# Fitting a nanobody to a charged helix and its neighboring strands

How can one binding surface accommodate both positive charges and oily rings? The target, a DUF4189 domain-containing protein from Pseudomonadota, presents a helix bearing lysine and arginine beside strands with hydrophobic side chains and accessible backbone groups. A binder has to cover the oily parts while offering the polar ones partners to replace the water they lose.

The structures here are computer models, so every effect on binding is a prediction rather than a measurement.

Target sequence: METRWGAIATDKESGKVGIFGDMTTRRKAETGAIAQCQRKGGADCKLQLTYYNQCGVLAWGSGKMSTASAPTLEEASELALNECERVGKDCEIFFSDCSYAKKVR

Starting nanobody: QVKLEESGGGLVQAGGSLRLSCAASGSVLDLYDVGWFRQAPGKEREFVADIILSNGNTYYADSVKGRFTIYRDNYKNTVYLQMNSLKPEDTAVYYCNALDKNTLKEYWGQGTQVTVSS

Backbone model:
């Protein structure tokens, strides 16, 4: 099994998000997420989450943003929503990705 | 190298619909996503929507969410933007954009004009 990486970057001021998954290295996932956030118009994009062989999600509500990773999309979504709603409200899943390991033969 | 060719722009009345197409050719397996940006006269170019090619996930700007749908034809290396409930503020040149997953190089189409009249 070969590791696959994903990352989420955000610019909190503008609300722009980059997500870059299924990469063979952490660096590619992280630089890709930042680049994607910037290309969408983010002026101050920063990494929020890096994950491997699992799913990553971003939840966003009233002034609160949360990320989480977990082995399944359902688990990651629950974790992110619960954290977002702990201090915010009207939270939704804005972005999600699953970057699972790939079998190599 | 990747080449992106847009089509489908035109003049439409408010409330109407248009479908834009972006045909990709060249080393298309190197692409991470394909998306759409737009630029109105005197304004900065803004993100509209994109689709991640490996898993089909889609993302939308708030101003178009619920009205626009991005999807791809796996058969033709073509990405579409279905634009419904069009408003005069949707008037812009729409650009197809793609990002190389290894180099992070961006590719842009030539743009297609969308004009929504009241």
């Amino acid at each position: 099994m070969e590791t696959r990486w994903g990352a989420i970057a955000t610019d909190k001021e503008s609300g722009k998000v980059g997500i870059f998954g299924d990469m063979t290295t952490r660096r590619k996932a992280e630089t890709g997420a930042i680049a994607q956030c910037q290309r969408k118009g983010g002026a101050d994009c920063k990494l929020q989450l890096t994950y491997y062989n699992q799913c990553g999600v971003l939840a966003w509500g009233s002034g609160k943003m949360s990320t989480a990773s977990a082995p399944t999309l359902e688990e990651a979504s629950e974790l992110a929503l619960n954290e977002c709603e702990r201090v915010g409200k009207d939270c939704e899943i804005f972005f999600s990705d699953c970057s699972y390991a790939k079998k190599v033969r | 190298q990747v080449k992106l060719e847009e089509s489908g722009g035109g003049l439409v009345q408010a409330g109407g619909s248009l479908r834009l197409s972006c045909a990709a050719s060249g080393s298309v397996l190197d692409l991470y996503d394909v998306g759409w940006f737009r630029q109105a006269p005197g304004k900065e170019r803004e993100f509209v929507a994109d689709i991640i090619l490996s898993n089909g996930n889609t993302y939308y700007a708030d101003s178009v969410k619920g009205r626009f749908t991005i999807y791809r034809d796996n058969y033709k290396n073509t990405v579409y933007l279905q634009m419904n409930s069009l408003k005069p503020e949707d008037t812009a040149v729409y650009y197809c954009n793609a990002l190389d997953k290894n180099t992070l190089k961006e590719y842009w189409g030539q743009g297609t004009q969308v004009t929504v009249s009241s």

Numbering runs sequentially along each chain, without an antibody scheme. Initially, binder D33, N97 and E106 make polar contacts with target R39, and binder D50 pairs with target K40. Binder Y59 rests against target F95, while binder L99 and L104 cover target F20.

Each trial edits the baseline, the best nanobody so far, in its binding loops (CDR1, CDR2 and CDR3). Edits carry forward only when they improve on it.

## CDR2 and CDR3 across the site

Trial 1: What does Y59V+N97Y do?

Prediction: The nanobody is expected to bind far more weakly, and no reliable bound arrangement emerges. Valine probably cannot match tyrosine's reach toward target F95, while a ring at binder position 97 may disrupt the hydrogen bond to target R39.

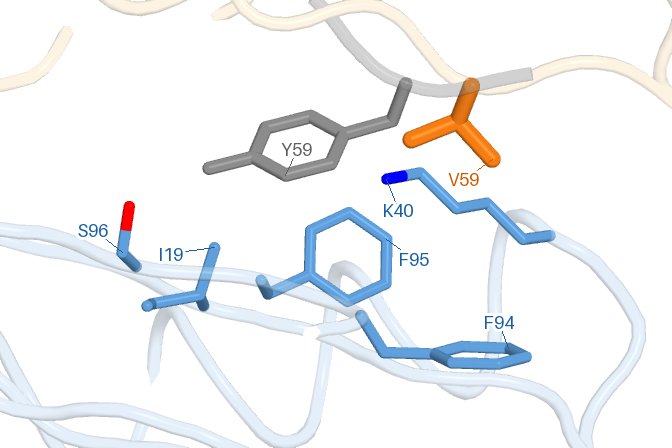
Y59V is shown with the old side chain in gray, the new one in orange and target residues, including I19, F95 and S96, in blue. Only one of the repeated predictions is pictured each time, with dashes for its possible hydrogen bonds; the discussion ignores those that don't recur across predictions.

Trial 2: How does N55S+Y59P+L99Y fare?

Prediction: A large predicted loss. Binder N55 only grazes target D97, so losing the ring against target F95 and enlarging the leucine against target F20 are likelier causes. The model is too uncertain to show new contacts.

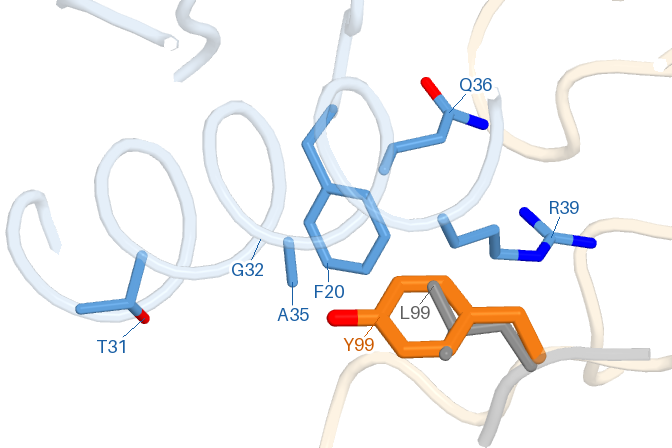
L99Y is overlaid on the earlier pose, near target F20, Q36 and R39.

Trial 3: What follows from V34I+N57R+N102D?

Prediction: This variant is predicted to bind more tightly and becomes the baseline. In CDR3, D102 turns a glancing contact with target K28 into a salt bridge, a plausible benefit of pairing opposite charges. In CDR2, R57 hydrogen-bonds to target S96, whose backbone the asparagine had engaged. Binder position 34 still makes no consistent contact, while binder L99 gains packing against target Q36.

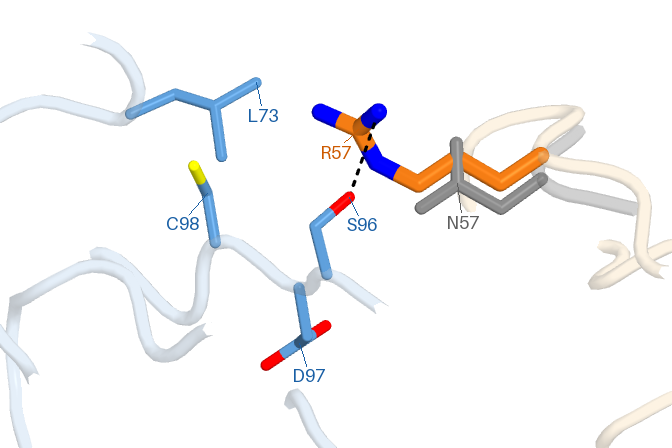
N57R appears beside target S96, D97 and C98.

Trial 4: What about S54D+L99F?

Prediction: Predicted affinity falls sharply, with no dependable placement of the binder. Phenylalanine may crowd the space that leucine fills against target F20 and Q36. Aspartate at binder position 54 could also repel target D22, which the serine only brushes.

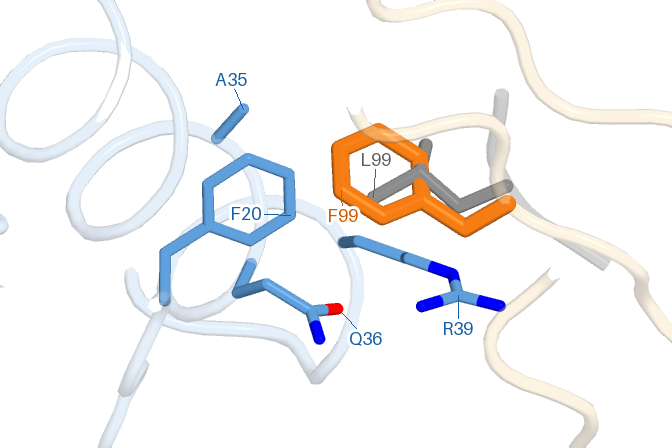
L99F is superimposed on the earlier pose beside target F20, Q36 and R39.

## Around target R39 and F95

Trial 5: How does the interface respond to L53M+E106Q?

Prediction: A predicted gain, and both edits are kept. Binder Q106 still lies against target R39 but gives up the salt bridge. That arginine gains a bridge to binder D50 and a hydrogen bond to the backbone of binder D33, which may compensate. Binder K101 now meets target F20, while binder Y32 loses contact with target F20, G21 and M23. Binder position 53 has no steady contact before or after, though an indirect contribution is possible.

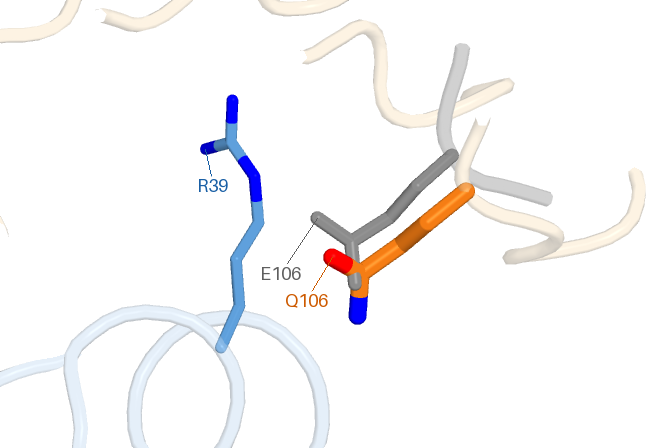
E106Q is shown with target R39.

Trial 6: Where does I34T+Y59S lead?

Prediction: The pair is predicted to bind worse. Binder Y59 had covered target I19 and F95 and hydrogen-bonded to the backbone of target S96. Serine instead bonds to target K40, and binder R57 gains a salt bridge to target D97, but these apparently cannot replace the ring. Binder position 34 stays at the fringe of target R39.

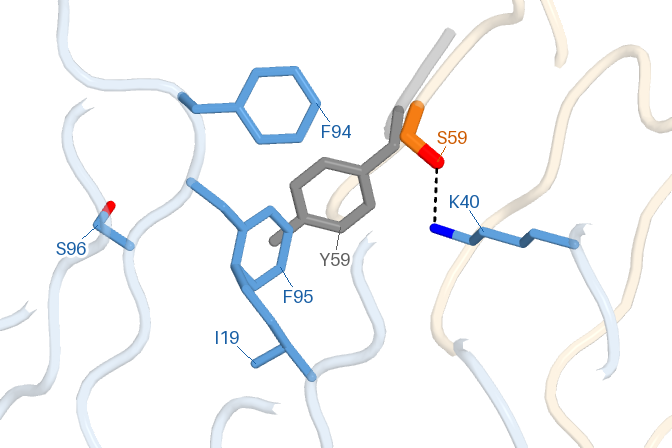
Y59S is drawn among target I19, K40, F95 and S96.

Trial 7: What happens with G35Y+I52L+Y59K?

Prediction: These edits are predicted to be very harmful, leaving the complex poorly defined. Lysine removes the ring covering target I19 and F95, and tyrosine adds bulk where glycine skirts target R39. Either seems more disruptive than swapping isoleucine for leucine near target Q36.

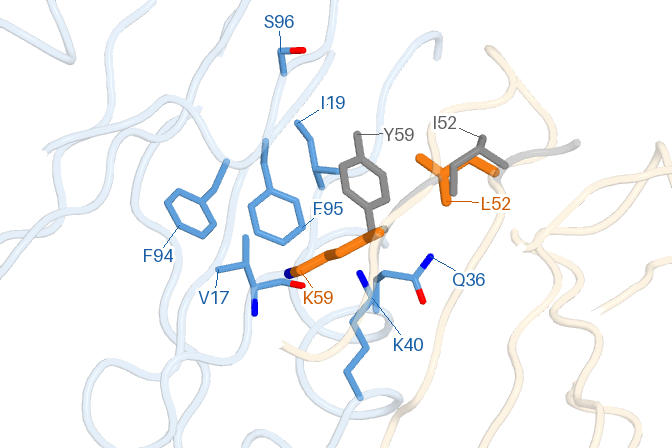
Y59K+I52L is laid onto the earlier pose near target I19, Q36, K40 and F95.

Trial 8: What is the effect of Y59E+L99N+L104I?

Prediction: Modeled binding is much weaker, and the new contacts cannot be assigned. Polar groups replace both the tyrosine on target F95 and the leucine along target Q36 and R39, probably sacrificing packing. Isoleucine also changes the shape presented to target F20, T31 and G32.

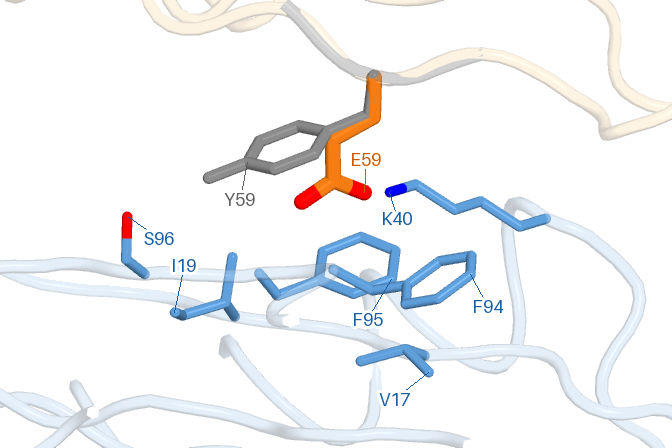
Y59E is placed on the earlier pose beside target I19, K40 and F95.

Trial 9: How does I52Y+Y59E+L99G compare?

Prediction: A large predicted loss. The binder shifts, with its new Y52 covering target I19 and F95 and its E59 forming a salt bridge to target K40. Glycine, however, gives up leucine's packing on target Q36 and R39, and backbone hydrogen bonds linking binder D33 to target R39 and binder R57 to target S96 disappear. Attractive new contacts evidently need not repay those displaced.

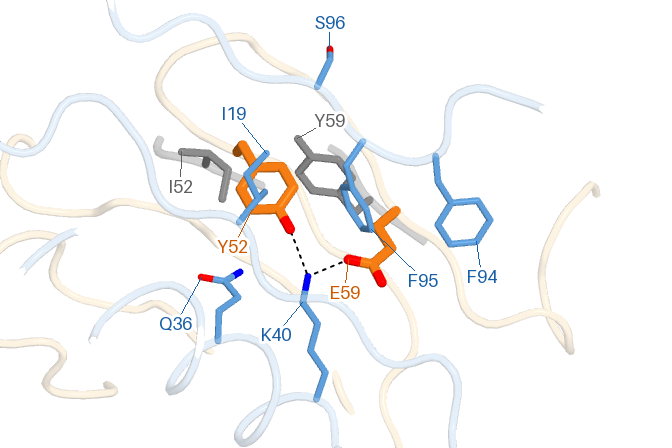
Y59E+I52Y appears with target I19, Q36, K40 and F95.

## CDR3 along the helix

Trial 10: What comes of Y59I+L104K?

Prediction: The design is predicted to bind far worse and has no trustworthy docked structure. Lysine may bury a charge where leucine covers target F20, T31 and G32. Isoleucine keeps binder position 59 hydrophobic but lacks both the ring and a hydroxyl for the backbone of target S96.

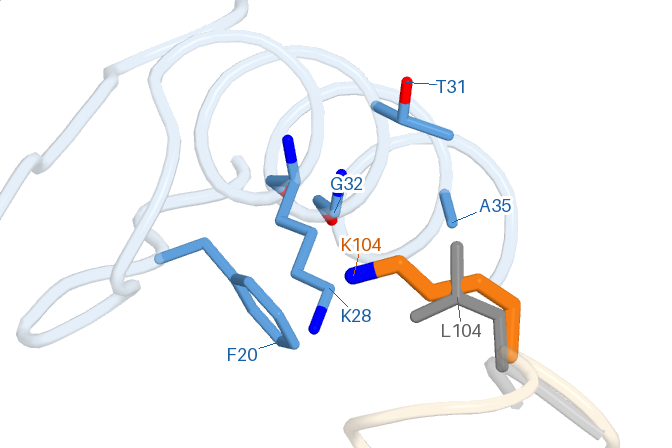
L104K is overlaid on the earlier pose near target F20, K28, T31 and G32.

Trial 11: What does N97D+L99V+Q106N change?

Prediction: Predicted affinity falls steeply. All three original side chains touch target R39, N97 through a hydrogen bond and the others through packing. An acid might seem a natural partner for arginine, but it could overload an already acidic pocket while the shortened neighbors lose reach. The resulting geometry is too uncertain to tell.

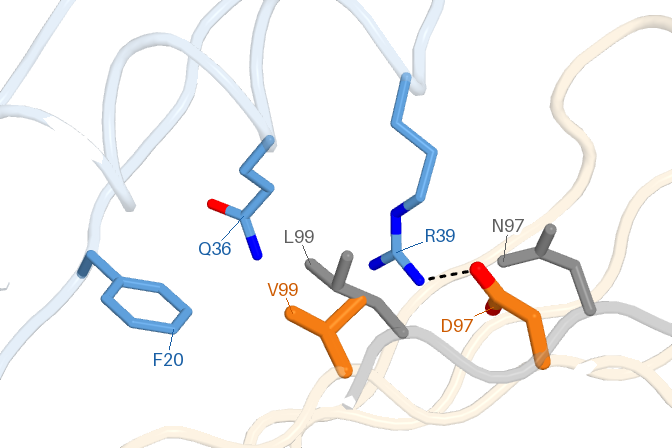
L99V+N97D is shown near target F20, Q36 and R39.

Trial 12: And G35E+N97F+L99Y?

Prediction: This combination is predicted to bind much more weakly. Binder E35 gains a salt bridge to target R39 and a hydrogen bond to target Q36, but binder D33 loses hydrogen bonds to both, and binder D50 loses its bridge to the arginine. Binder F97 offers that arginine packing in place of a hydrogen bond, while binder Y99 lies against target F20 and G32. Disrupting the existing polar network probably outweighs the additions.

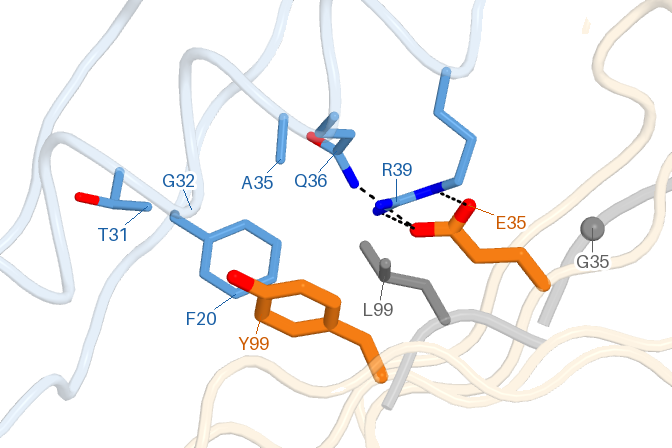
L99Y+G35E is drawn with target F20, G32, Q36 and R39.

Trial 13: How does R57H+D102E+L104F turn out?

Prediction: It is predicted to be harmful. Binder E102 preserves the bridge to target K28, and binder F104 keeps leucine's contacts while also reaching that lysine. The visible losses are in CDR2: H57 no longer hydrogen-bonds to target S96, and Y59 loses its contacts with target I19 and S96. That suggests a cost from histidine without isolating it.

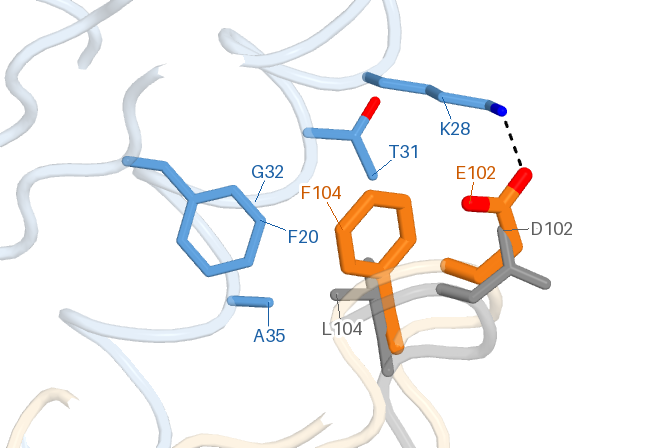
L104F+D102E appears beside target F20, K28, T31 and G32.

## The strands and the interface rim

Trial 14: What results from R57N+N97Q+D102E?

Prediction: A large predicted loss, with no convincing bound model. Asparagine at binder position 57 engages target S96 in the starting design, and glutamate at 102 can pair with target K28. Suspicion therefore falls on N97Q, whose extra carbon may misplace the amide that bonds to target R39.

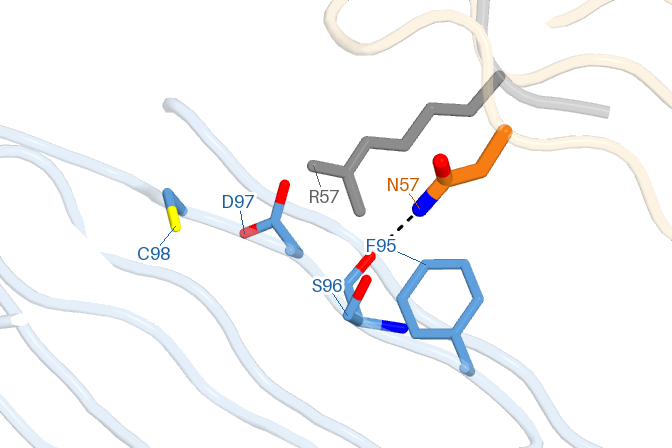
R57N is shown beside target F95, S96 and D97.

Trial 15: What does V28T+K101R bring?

Prediction: Predicted affinity rises, and both edits join the baseline. Binder K101 lay against target F20 and M23. Arginine keeps the F20 contact and adds a hydrogen bond to the backbone of target G21, plausibly suiting a spot that offers both a ring and a carbonyl. Binder L104 also reaches target A35, while binder position 28 remains without a steady contact.

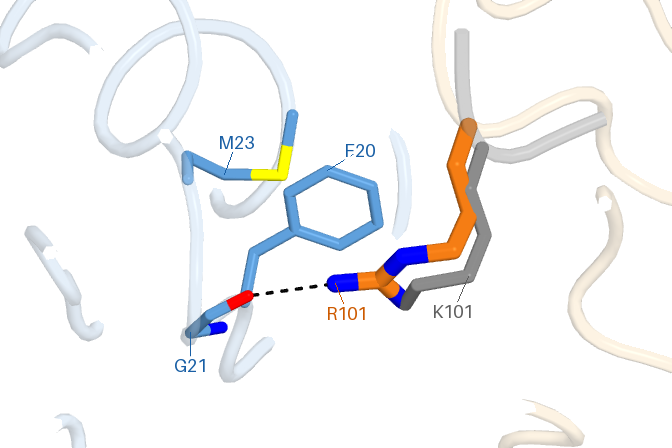
K101R is drawn with target F20, G21 and M23.

Trial 16: How does G35S+R57P perform?

Prediction: It is predicted to bind far worse. Serine gains a hydrogen bond to target R39, but binder D50 loses its bridge there and binder L104 leaves target A35. Proline gives up the hydrogen bond to target S96 and may also strain CDR2.

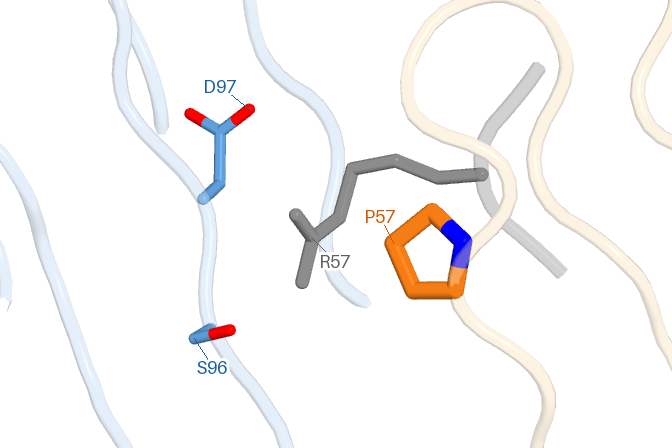
R57P appears next to target S96 and D97.

Trial 17: What happens with I52V+K105E?

Prediction: The edits are predicted to be harmless, with affinity about unchanged, and the baseline stays. Neither position contacts the target consistently before or after, which may explain why even a charge reversal is tolerated.

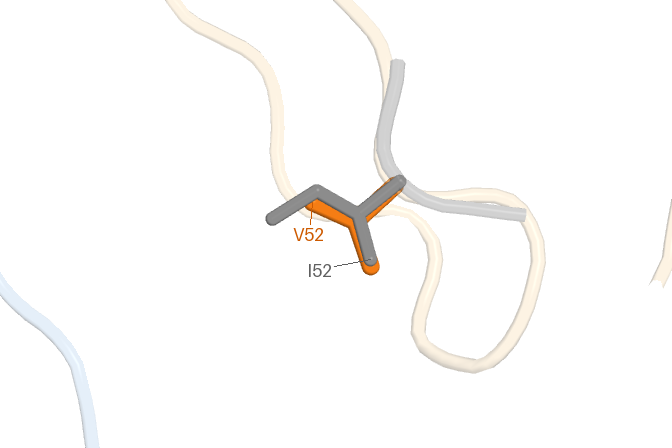
I52V is shown with no target residue close enough to draw.

## The whole interface

The best design comes from trial 15 and carries V28T+V34I+L53M+N57R+K101R+N102D+E106Q. It is predicted to bind far more tightly than the starting nanobody, with a confidently modeled interface.

Final sequence: QVKLEESGGGLVQAGGSLRLSCAASGSTLDLYDIGWFRQAPGKEREFVADIIMSNGRTYYADSVKGRFTIYRDNYKNTVYLQMNSLKPEDTAVYYCNALDRDTLKQYWGQGTQVTVSS

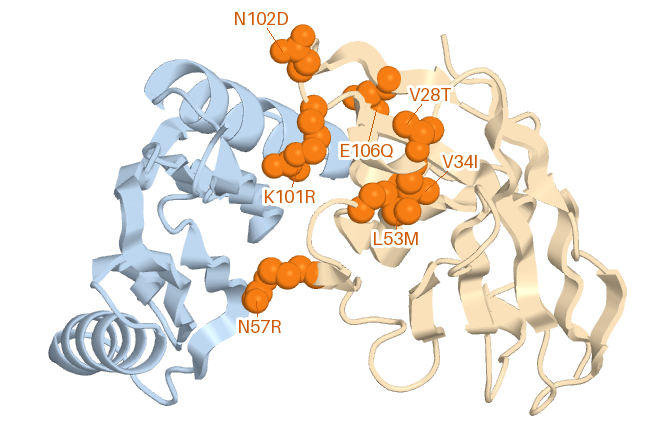
The final complex has the target in pale blue, the binder in pale orange and side chains that differ from the start as orange spheres.

Because edits always come in groups, preferences at single positions are inferences. Along the helix, the predictions favor a closely fitted pocket for target R39: acids at binder D33 and D50, a short amide at N97, and packing from F37, L99 and Q106. Binder D50 and framework F47 also hold target K40. Nearby, they favor an aspartate at binder position 102 for target K28, and a leucine at 104 over target F20, T31, G32 and A35.

On the strands, they favor side chains that can reach hydrogen-bond partners. Binder Y59 covers target I19 and F95 while bonding to the backbone of target S96. Binder R57 also bonds to that serine, and binder R101 spans target F20 and G21.

The predictions argue against replacing binder Y59, N97, L99 or L104, enlarging G35, or putting proline in the contacting part of CDR2, since every variant doing so shows a predicted loss. They favor adding polar contacts at the rim while preserving the central packing and the network around target R39.